Client: The target is an acyl carrier protein from Paracoccaceae: MPEVEHTLRNLTAKILSVESDRISREASFAEGLGIDSLDSVELQMAYEEAFEIEITDSDAGRLVTFGQAVDHVRSLLAAQGPSSPEGEERTAA

The starting antibody Fv, numbered sequentially along each chain, is: VH: EVQLVESGAEVKKPGSSVKVSCMASGGSSSKYPFSWVRQAPGQGLEWMGGILMSKDLANYAQKFQGRVTITADASTSTVYMELSSLRSEDTAVYYCARLRIRYTPDSIYVSEAVWGQGTTVTVSS VL: QSALTQPASLSGSPGQSITISCSGSSSNIGGPYQVSWYQQHPGKAPKLIIYDDSKRPSGVSDRLSGSKSGTTASLTISGLQAEDEADYYCSSALSFLNFVFGGGTKLTVL

Here is the predicted structure of the unmutated complex.
């Protein structure tokens, strides 16, 4: 789903305070984007919350690149059935 | 519903340490961030640091880095804050708070907050 | 020094409306950072009264409303009552383990 990758790139850019064009599918979290353990946990929480999914710690440890994270989220959503975050996830201020 | 019960008041001498506990009951809390927030007499709320139990991951405000240690015991749903090298200006009420953080593609915000009753720490000679 | 600036005190008469301001910057109120408001009565723990700039938790009176414009958030209390006399703090989460509070506003109801 193109929307998944776009959403994840926007979240990653905002959390890490980097330009979204640095977040290619091949970008590595550690080497390319320079995340530390606090960043890593925050990204995982944000991804889980945005899509109402659970990323296990074991799986999170295997997600080296942004593209791998995108593919994993897509896989989890496919296992759930049609993905549609509840309306409360999009509460307007 | 979840409740946070903190340990009792403490009177300490300058130079010593204090360890305050915060026990969560009435629900699962391992995936919620917990914060410690202090309030000196007549002053405002000051964030000291926090912990995520499920990751055993803590972070601290710059002002307290090196003096504060925040830990957790997930088996008892208890969070601890230890402040060392106490001074008279550390006299305050110390609150724990359990926060629900929400992320959307565009925003980061707290959606729920539960506070302990506060622990008074008095530092005097 | 607080990262979020609030007036130190405000007062109003019963039945009036008052607005408490909270000024920050793009690094703590603008962009993705949404504002929470806490009410604290003397001797009590703070209570969350507004979140996500304008939402009310269950059980919070609709006399309390929040808004944000740019890097300034506002809490408005309409129909002021004696029970509204308290300290009020704005706050934002910069991350799941990094929070800031305003300096607080003491509201007196005369």
């Amino acid at each position: 789903m193109p929307e998944v990758e776009h959403t994840l790139r926007n979240l990653t850019a905002k959390i890490l305070s980097v330009e979204s064009d640095r977040i290619s599918r091949e970008a590595s979290f550690a080497e390319g984007l320079g995340i530390d353990s606090l960043d890593s946990v925050e990204l995982q929480m944000a991804y889980e919350e945005a899509f109402e999914i659970e990323i296990t710690d074991s799986d999170a440890g295997r997600l080296v690149t942004f593209g791998q994270a995108v593919d994993h989220v897509r896989s989890l959503l496919a296992a759930q059935g049609p993905s549609s975050p509840e309306g409360e996830e999009r509460t307007a201020a | 519903e979840v409740q946070l019960v903190e340990s009792g008041a403490e009177v300490k001498k300058p130079g010593s340490s204090v360890k305050v506990s915060c026990m969560a009951s009435g629900g699962s809390s391992s995936k919620y961030p917990f914060s410690w927030v202090r309030q000196a007499p007549g002053q405002g709320l000051e964030w000291m640091g926090g912990i995520l139990m499920s990751k055993d991951l803590a972070n601290y405000a710059q002002k307290f880095q090196g003096r504060v240690t925040i830990t957790a015991d997930a088996s008892t749903s208890t969070v601890y804050m230890e402040l060392s090298s106490l001074r008279s200006e550390d006299t305050a009420v110390y609150y724990c708070a359990r926060l629900r953080i929400r992320y959307t593609p565009d925003s980061i915000y707290v959606s729920e907050a539960v506070w302990g009753q506060g622990t008074t720490v008095t530092v005097s000679s | 020094q607080s990262a979020l600036t609030q007036p130190a005190s405000l007062s109003g008469s019963p039945g009036q409306s008052i607005t408490i301001s909270c000024s920050g910057s793009s690094s703590n109120i603008g962009g993705p950072y949404q504002v929470s408001w806490y009410q604290q009565h003397p001797g009590k723990a703070p209570k969350l009264i507004i979140y996500d700039d304008s939402k009310r938790p269950s059980g919070v009176s609709d006399r309390l409303s929040g808004s944000k414009s740019g890097t300034t958030a506002s809490l408005t209390i309409s129909g002021l009552q004696a029970e509204d006399e308290a300290d009020y703090y704005c706050s934002s989460a910069l991350s799941f383990l990094n929070f800031v509070f305003g300096g607080g506003t003491k509201l007196t109801v005369l």

Consultant: The structures and binding effects are computed, not measured, and may be mistaken.

Client: The first step changes heavy Y to I at position 103 and P to E at 105, plus light D to L at 52 and S to M at 54. What do these residues touch?

Consultant: In CDR-H3, heavy Y103 hydrogen-bonds to target E42 and lies against M45, A46 and E49, while heavy P105 meets target T7. Neither light residue makes steady contact. The set is predicted to diminish binding sharply. No reliable pose emerges; losing the tyrosine is a plausible cause, though it isn't isolated.

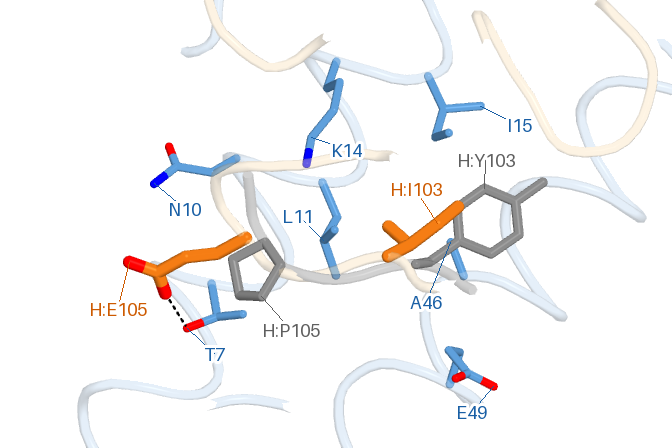
Heavy Y to I at 103 and P to E at 105 near target T7, A46 and E49, with old side chains gray, new ones orange and target residues blue. Only one of the repeated predictions is pictured each time, with dashes for its possible hydrogen bonds; only those that persist from model to model count as bonds in the text.

Client: What about heavy Y to F at position 103, with light F to A at 96?

Consultant: The tyrosine bonds to target E42, and light F96, in CDR-L3, covers target L38, V41, E42 and M45. Predicted binding falls steeply. The pose shifts, heavy F103 loses the bond, and light A96 leaves target L38 and V41. The missing hydroxyl or the shrunken hydrophobic surface could be responsible.

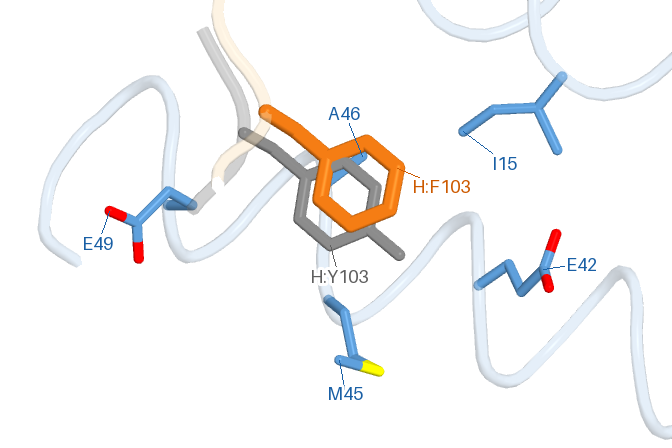
Heavy Y to F at 103, with target I15, E42, M45 and A46.

Client: And heavy L to R at position 52?

Consultant: This CDR-H2 leucine only grazes target V41 and M45. The change is predicted to boost binding, so it enters the baseline. In a shifted pose, arginine rests on both and forms a salt bridge with target E48, which may outweigh heavy Y103 losing its bond to E42.

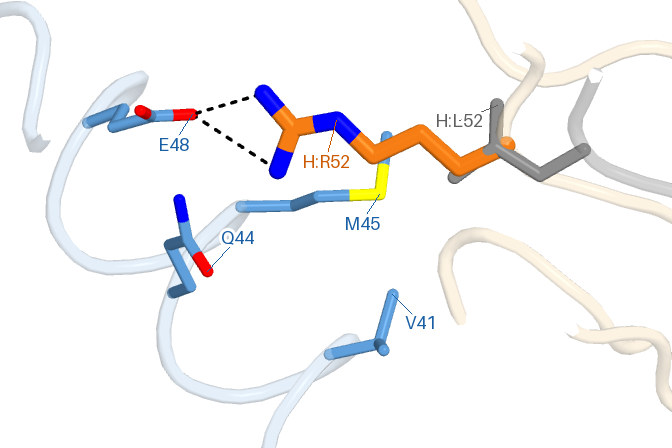
Heavy L to R at 52, with target V41, M45 and E48.

Client: Next, light F to M at position 96?

Consultant: The ring now lies on target M45, A46 and E49, with its backbone bonded to E42. A large drop in binding is predicted. Methionine keeps all of this except A46, so the contacts hardly explain the size of the loss.

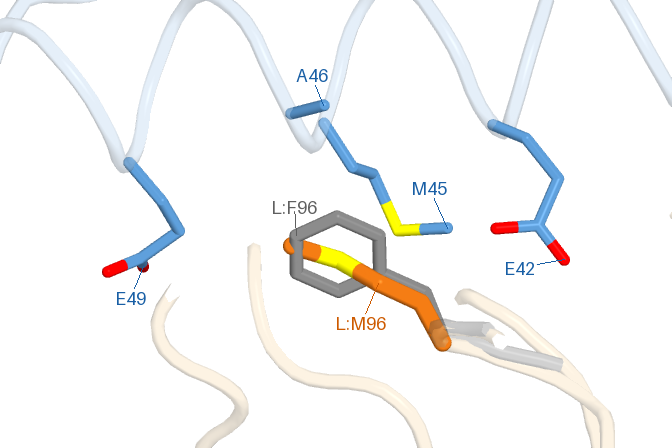
Light F to M at 96, with target E42, M45, A46 and E49.

Client: How about heavy I to L at position 101 and R to K at 102?

Consultant: Heavy I101 brushes target E49, and heavy R102 forms a salt bridge with it. Together the changes boost predicted binding and are kept. Lysine preserves that bridge, while heavy R52 loses its bridge to target E48. Heavy Y103 regains its bond to target E42, possibly the source of the gain.

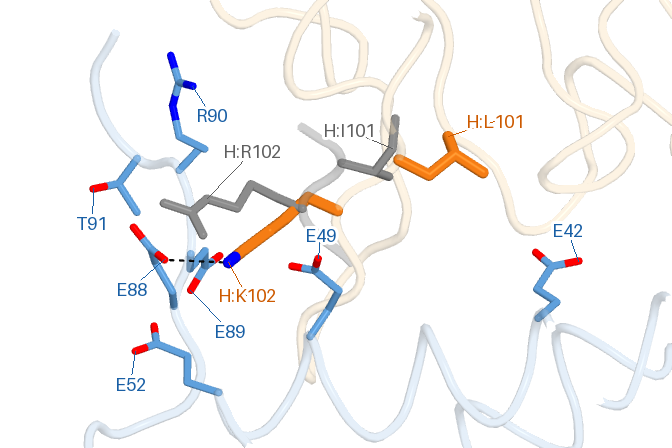
Heavy I to L at 101 and R to K at 102, with target E42 and E49.

Client: Suppose heavy N goes to G at position 59 and D to R at 106, with light D to E at 52 and F to M at 96?

Consultant: Heavy N59 touches target L38, heavy D106 skims target K14, and light D52 has no steady partner. Light F96 is back over target L38, V41, E42 and M45. Binding is predicted to diminish greatly, and no dependable pose remains. Arginine might repel target K14, but the causes can't be separated.

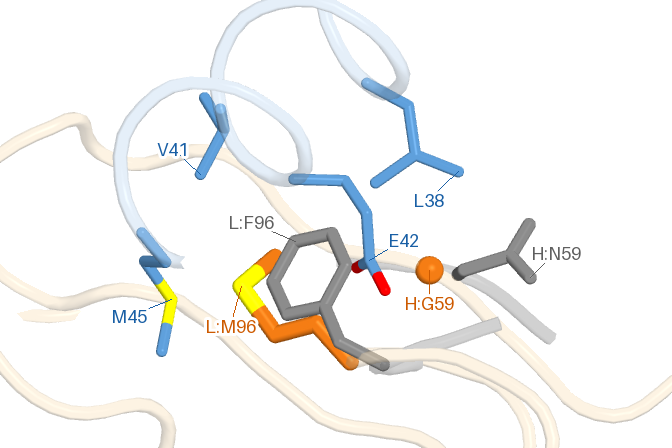
Light F to M at 96 and heavy N to G at 59, with target L38, V41, E42 and M45.

Client: What does heavy Y to W at position 103 do alone?

Consultant: The tyrosine sits among target I15, E42, A46 and E49, hydrogen-bonded to E42. Replacing it is predicted to diminish binding severely. Tryptophan moves to target L11 and K14, and light Y33 also loses target E42 as the pose shifts. The larger ring probably can't reproduce tyrosine's fit and hydroxyl bond.

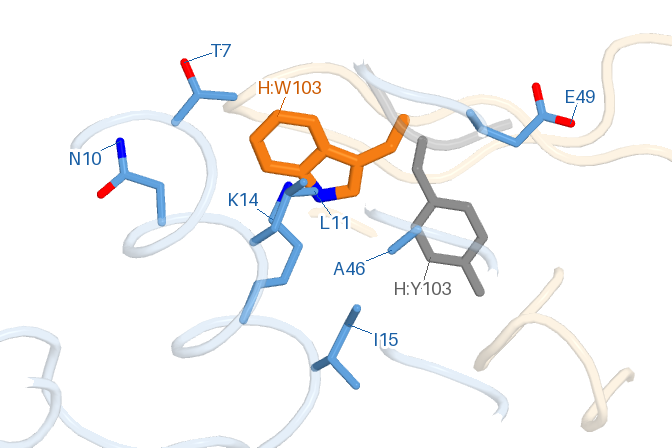
Heavy Y to W at 103, with target L11, K14, I15 and A46.

Client: And heavy I to F at position 108, with light Y to D at 51?

Consultant: Heavy I108 leans on target K14; light Y51, in the framework, has no steady contact. The pair greatly diminishes predicted binding. Neither new residue holds the target, and the shifted pose separates light P32 from target K14 and breaks light Y33's bond to E42. Either change might disturb the loops' support.

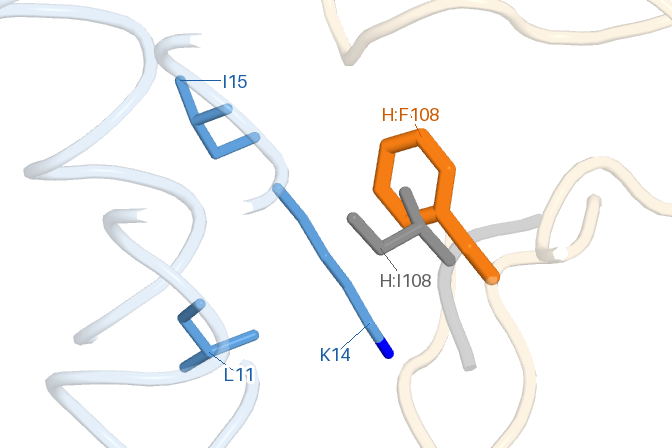
Heavy I to F at 108, with target L11, K14 and I15.

Client: Then heavy L to T at position 101 and light K to R at 55?

Consultant: Heavy L101 just reaches target E42, and light K55 has no regular partner. This step is predicted to diminish binding. Threonine grazes target E49, arginine finds no lasting contact, and heavy Y103 slips off target E42 and E49, suggesting an indirect effect on CDR-H3.

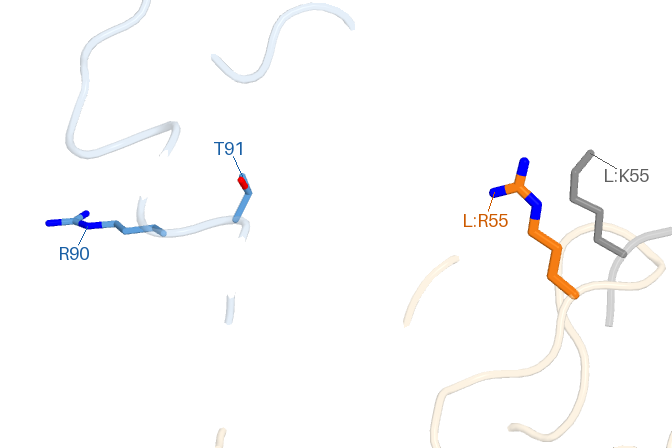
Light K to R at 55, with target R90 and T91.

Client: What of heavy Y to G at position 103 and light Y to F at 33?

Consultant: Both tyrosines hydrogen-bond to target E42, the light one from CDR-L1. The prediction is a major loss of binding. There is no trustworthy pose, plausibly because both hydroxyls and an entire ring are gone.

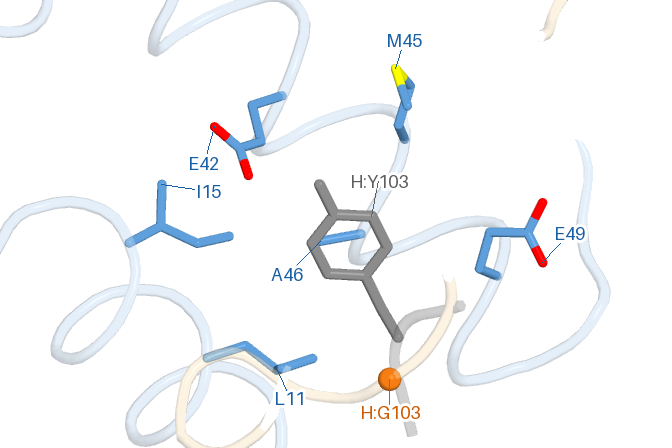
Heavy Y to G at 103, laid onto the baseline's pose, with target I15, E42, A46 and E49.

Client: Now heavy R back to L at position 52?

Consultant: Arginine lies on target V41 and M45, without its earlier salt bridge. Reverting is predicted to boost binding, giving a new baseline. Leucine makes only faint contact with those residues, so contacts don't explain the gain. Perhaps arginine pays off only when its charge has a partner.

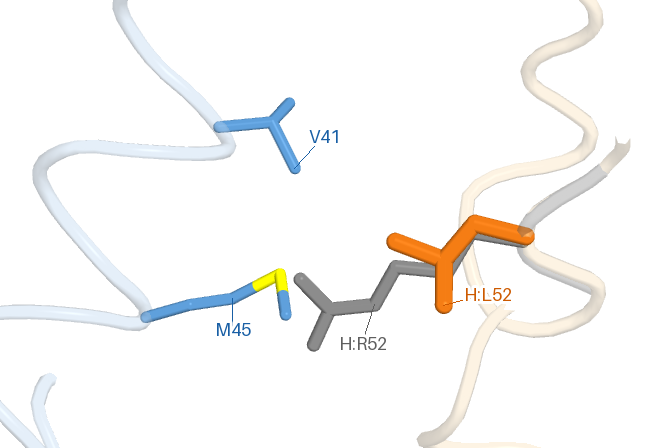
Heavy R to L at 52, with target V41 and M45.

Client: How does light F to M at position 96 fare here?

Consultant: Phenylalanine covers target L38, V41, E42 and M45, with a backbone bond to E42. Predicted binding is essentially unchanged, and the baseline stays. Methionine reproduces those contacts, so a flexible hydrophobic chain apparently suffices in this pose, unlike the earlier one.

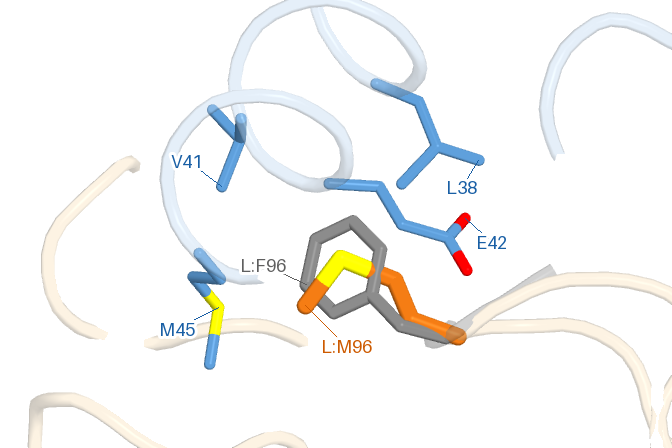
Light F to M at 96, with target L38, V41, E42 and M45.

Client: And light F to M at position 96 together with heavy K to R at 102?

Consultant: Light F96 sits as just described, and heavy K102 rests against target E49. Again binding is predicted to hold level, so neither is adopted. Methionine keeps the contacts and arginine barely reaches target E49, suggesting little preference between the two positive residues.

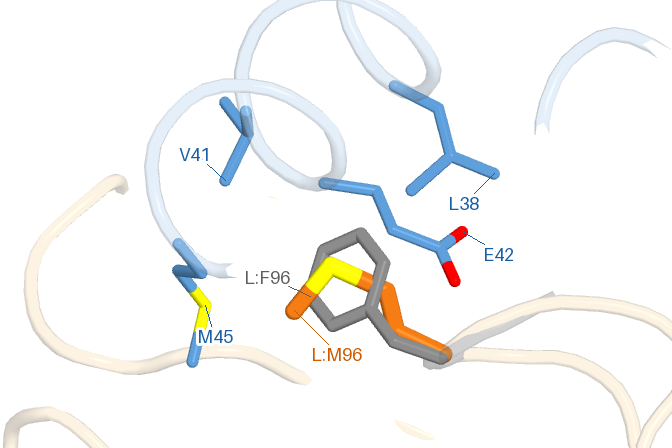
Light F to M at 96 in the paired change, with target L38, V41, E42 and M45.

Client: What about heavy Y to H at position 103 and light F to W at 96?

Consultant: Heavy Y103 contacts target I15 and A46, and bonds to E42 and, through backbone, E49. Light F96 covers the patch around target V41. These changes are predicted to diminish binding drastically, leaving no credible pose. Histidine may be too short, or tryptophan too bulky.

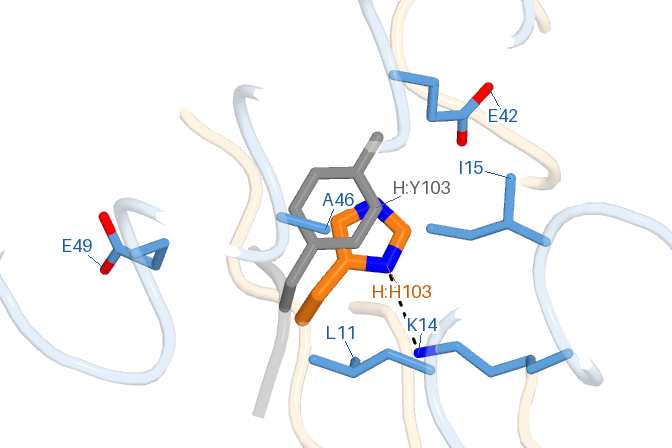
Heavy Y to H at 103, with target I15, E42, A46 and E49.

Client: And heavy R to W at position 100, with light F to Y at 96?

Consultant: Heavy R100 forms a salt bridge with target E49, and light F96 lies on its usual patch. Much weaker binding is predicted. Tryptophan touches target M45 and E49 but can't pair charges, light Y96 leaves target L38 and V41, and light Y33 loses target E42. Lost charge or added polarity could each contribute.

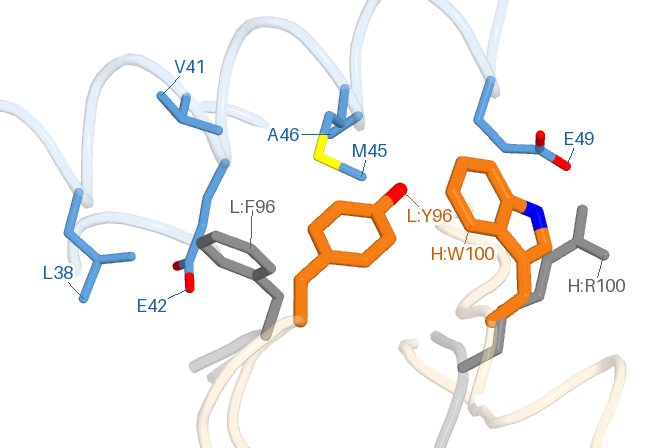
Light F to Y at 96 and heavy R to W at 100, with target L38, V41, M45 and E49.

Client: How about heavy Y to R at position 103 and light P to L at 32?

Consultant: The tyrosine spans target I15, E42, A46 and E49; the proline meets target K14. Predicted binding diminishes sharply, with no convincing pose. Despite the nearby glutamates, positive charge may not replace the ring, though losing proline could also reshape CDR-L1.

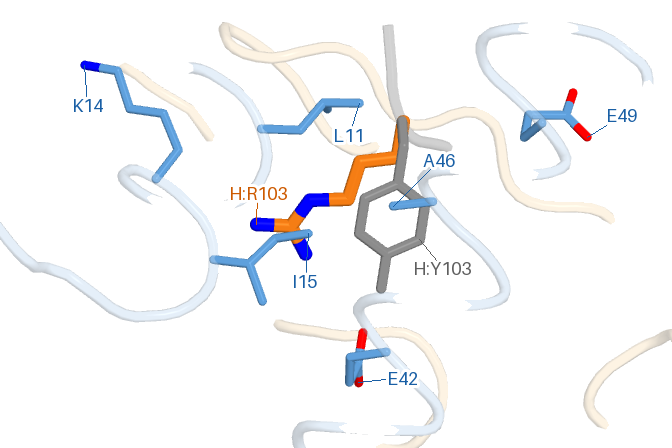
Heavy Y to R at 103, with target I15, E42, A46 and E49.

Client: What happens with heavy L to G at position 52, K to R at 102 and S to N at 107, plus light Q to G at 34?

Consultant: Heavy L52 grazes target V41 and M45, heavy K102 touches target E49, heavy S107 skims target K14, and light Q34 has no steady contact. The combination is predicted to boost binding and becomes the baseline. The new residues contact little themselves, but heavy N59 gains target L38, and heavy Y103 gains packing with target M45 and E49. The loops may settle better, though no single change can be credited.

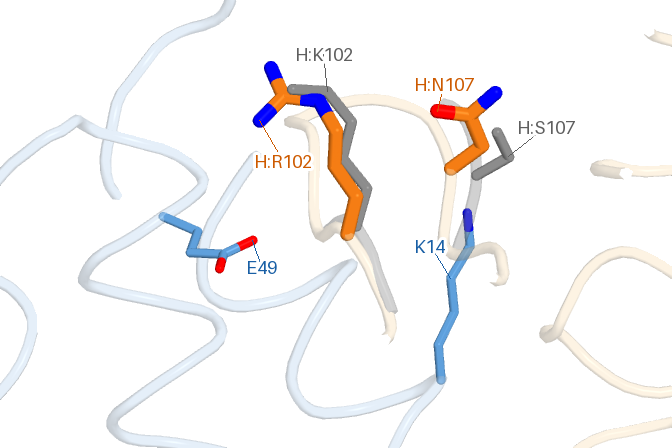
Heavy K to R at 102 and S to N at 107, with target K14 and E49.

Client: Which design is best overall?

Consultant: That one, predicted to bind far better than the start. It carries heavy G52, L101 and N107 and light G34: VH: EVQLVESGAEVKKPGSSVKVSCMASGGSSSKYPFSWVRQAPGQGLEWMGGIGMSKDLANYAQKFQGRVTITADASTSTVYMELSSLRSEDTAVYYCARLRLRYTPDNIYVSEAVWGQGTTVTVSS VL: QSALTQPASLSGSPGQSITISCSGSSSNIGGPYGVSWYQQHPGKAPKLIIYDDSKRPSGVSDRLSGSKSGTTASLTISGLQAEDEADYYCSSALSFLNFVFGGGTKLTVL

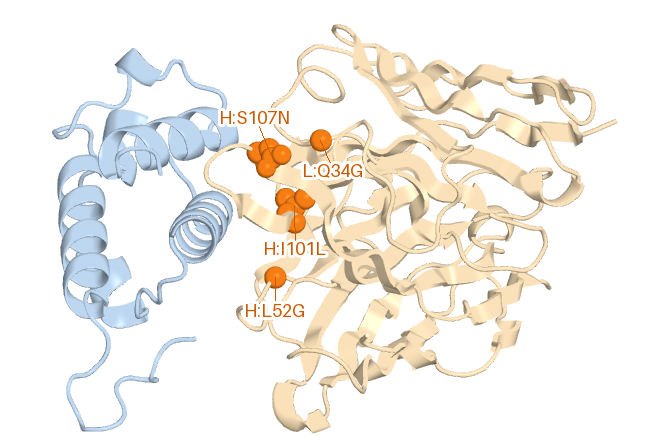
The whole final complex, target pale blue and binder pale orange, with side chains that differ from the start as orange spheres.

Client: So what does this target want?

Consultant: The predictions favor tyrosines at heavy 103 and light 33, both hydrogen-bonded to target E42, with the heavy ring set among the helical residues I15, M45, A46 and E49. They favor hydrophobic cover for target L38, V41 and M45 from light F96, helped by heavy L57 and light L97; methionine substitutes at light 96 only in some backgrounds. Heavy R100 supplies a positive partner for target E49, while heavy P105, heavy I108 and light P32 meet target T7, L11 and K14.

Above all, avoid replacing heavy Y103: every step that does so loses heavily in predicted binding, though only tryptophan is tested alone. Treat small, bulkier or polar residues at light 96 cautiously, and likewise unpaired charge at heavy 52. The favored changes lie at the interface's margins and appear to help the existing anchors sit well.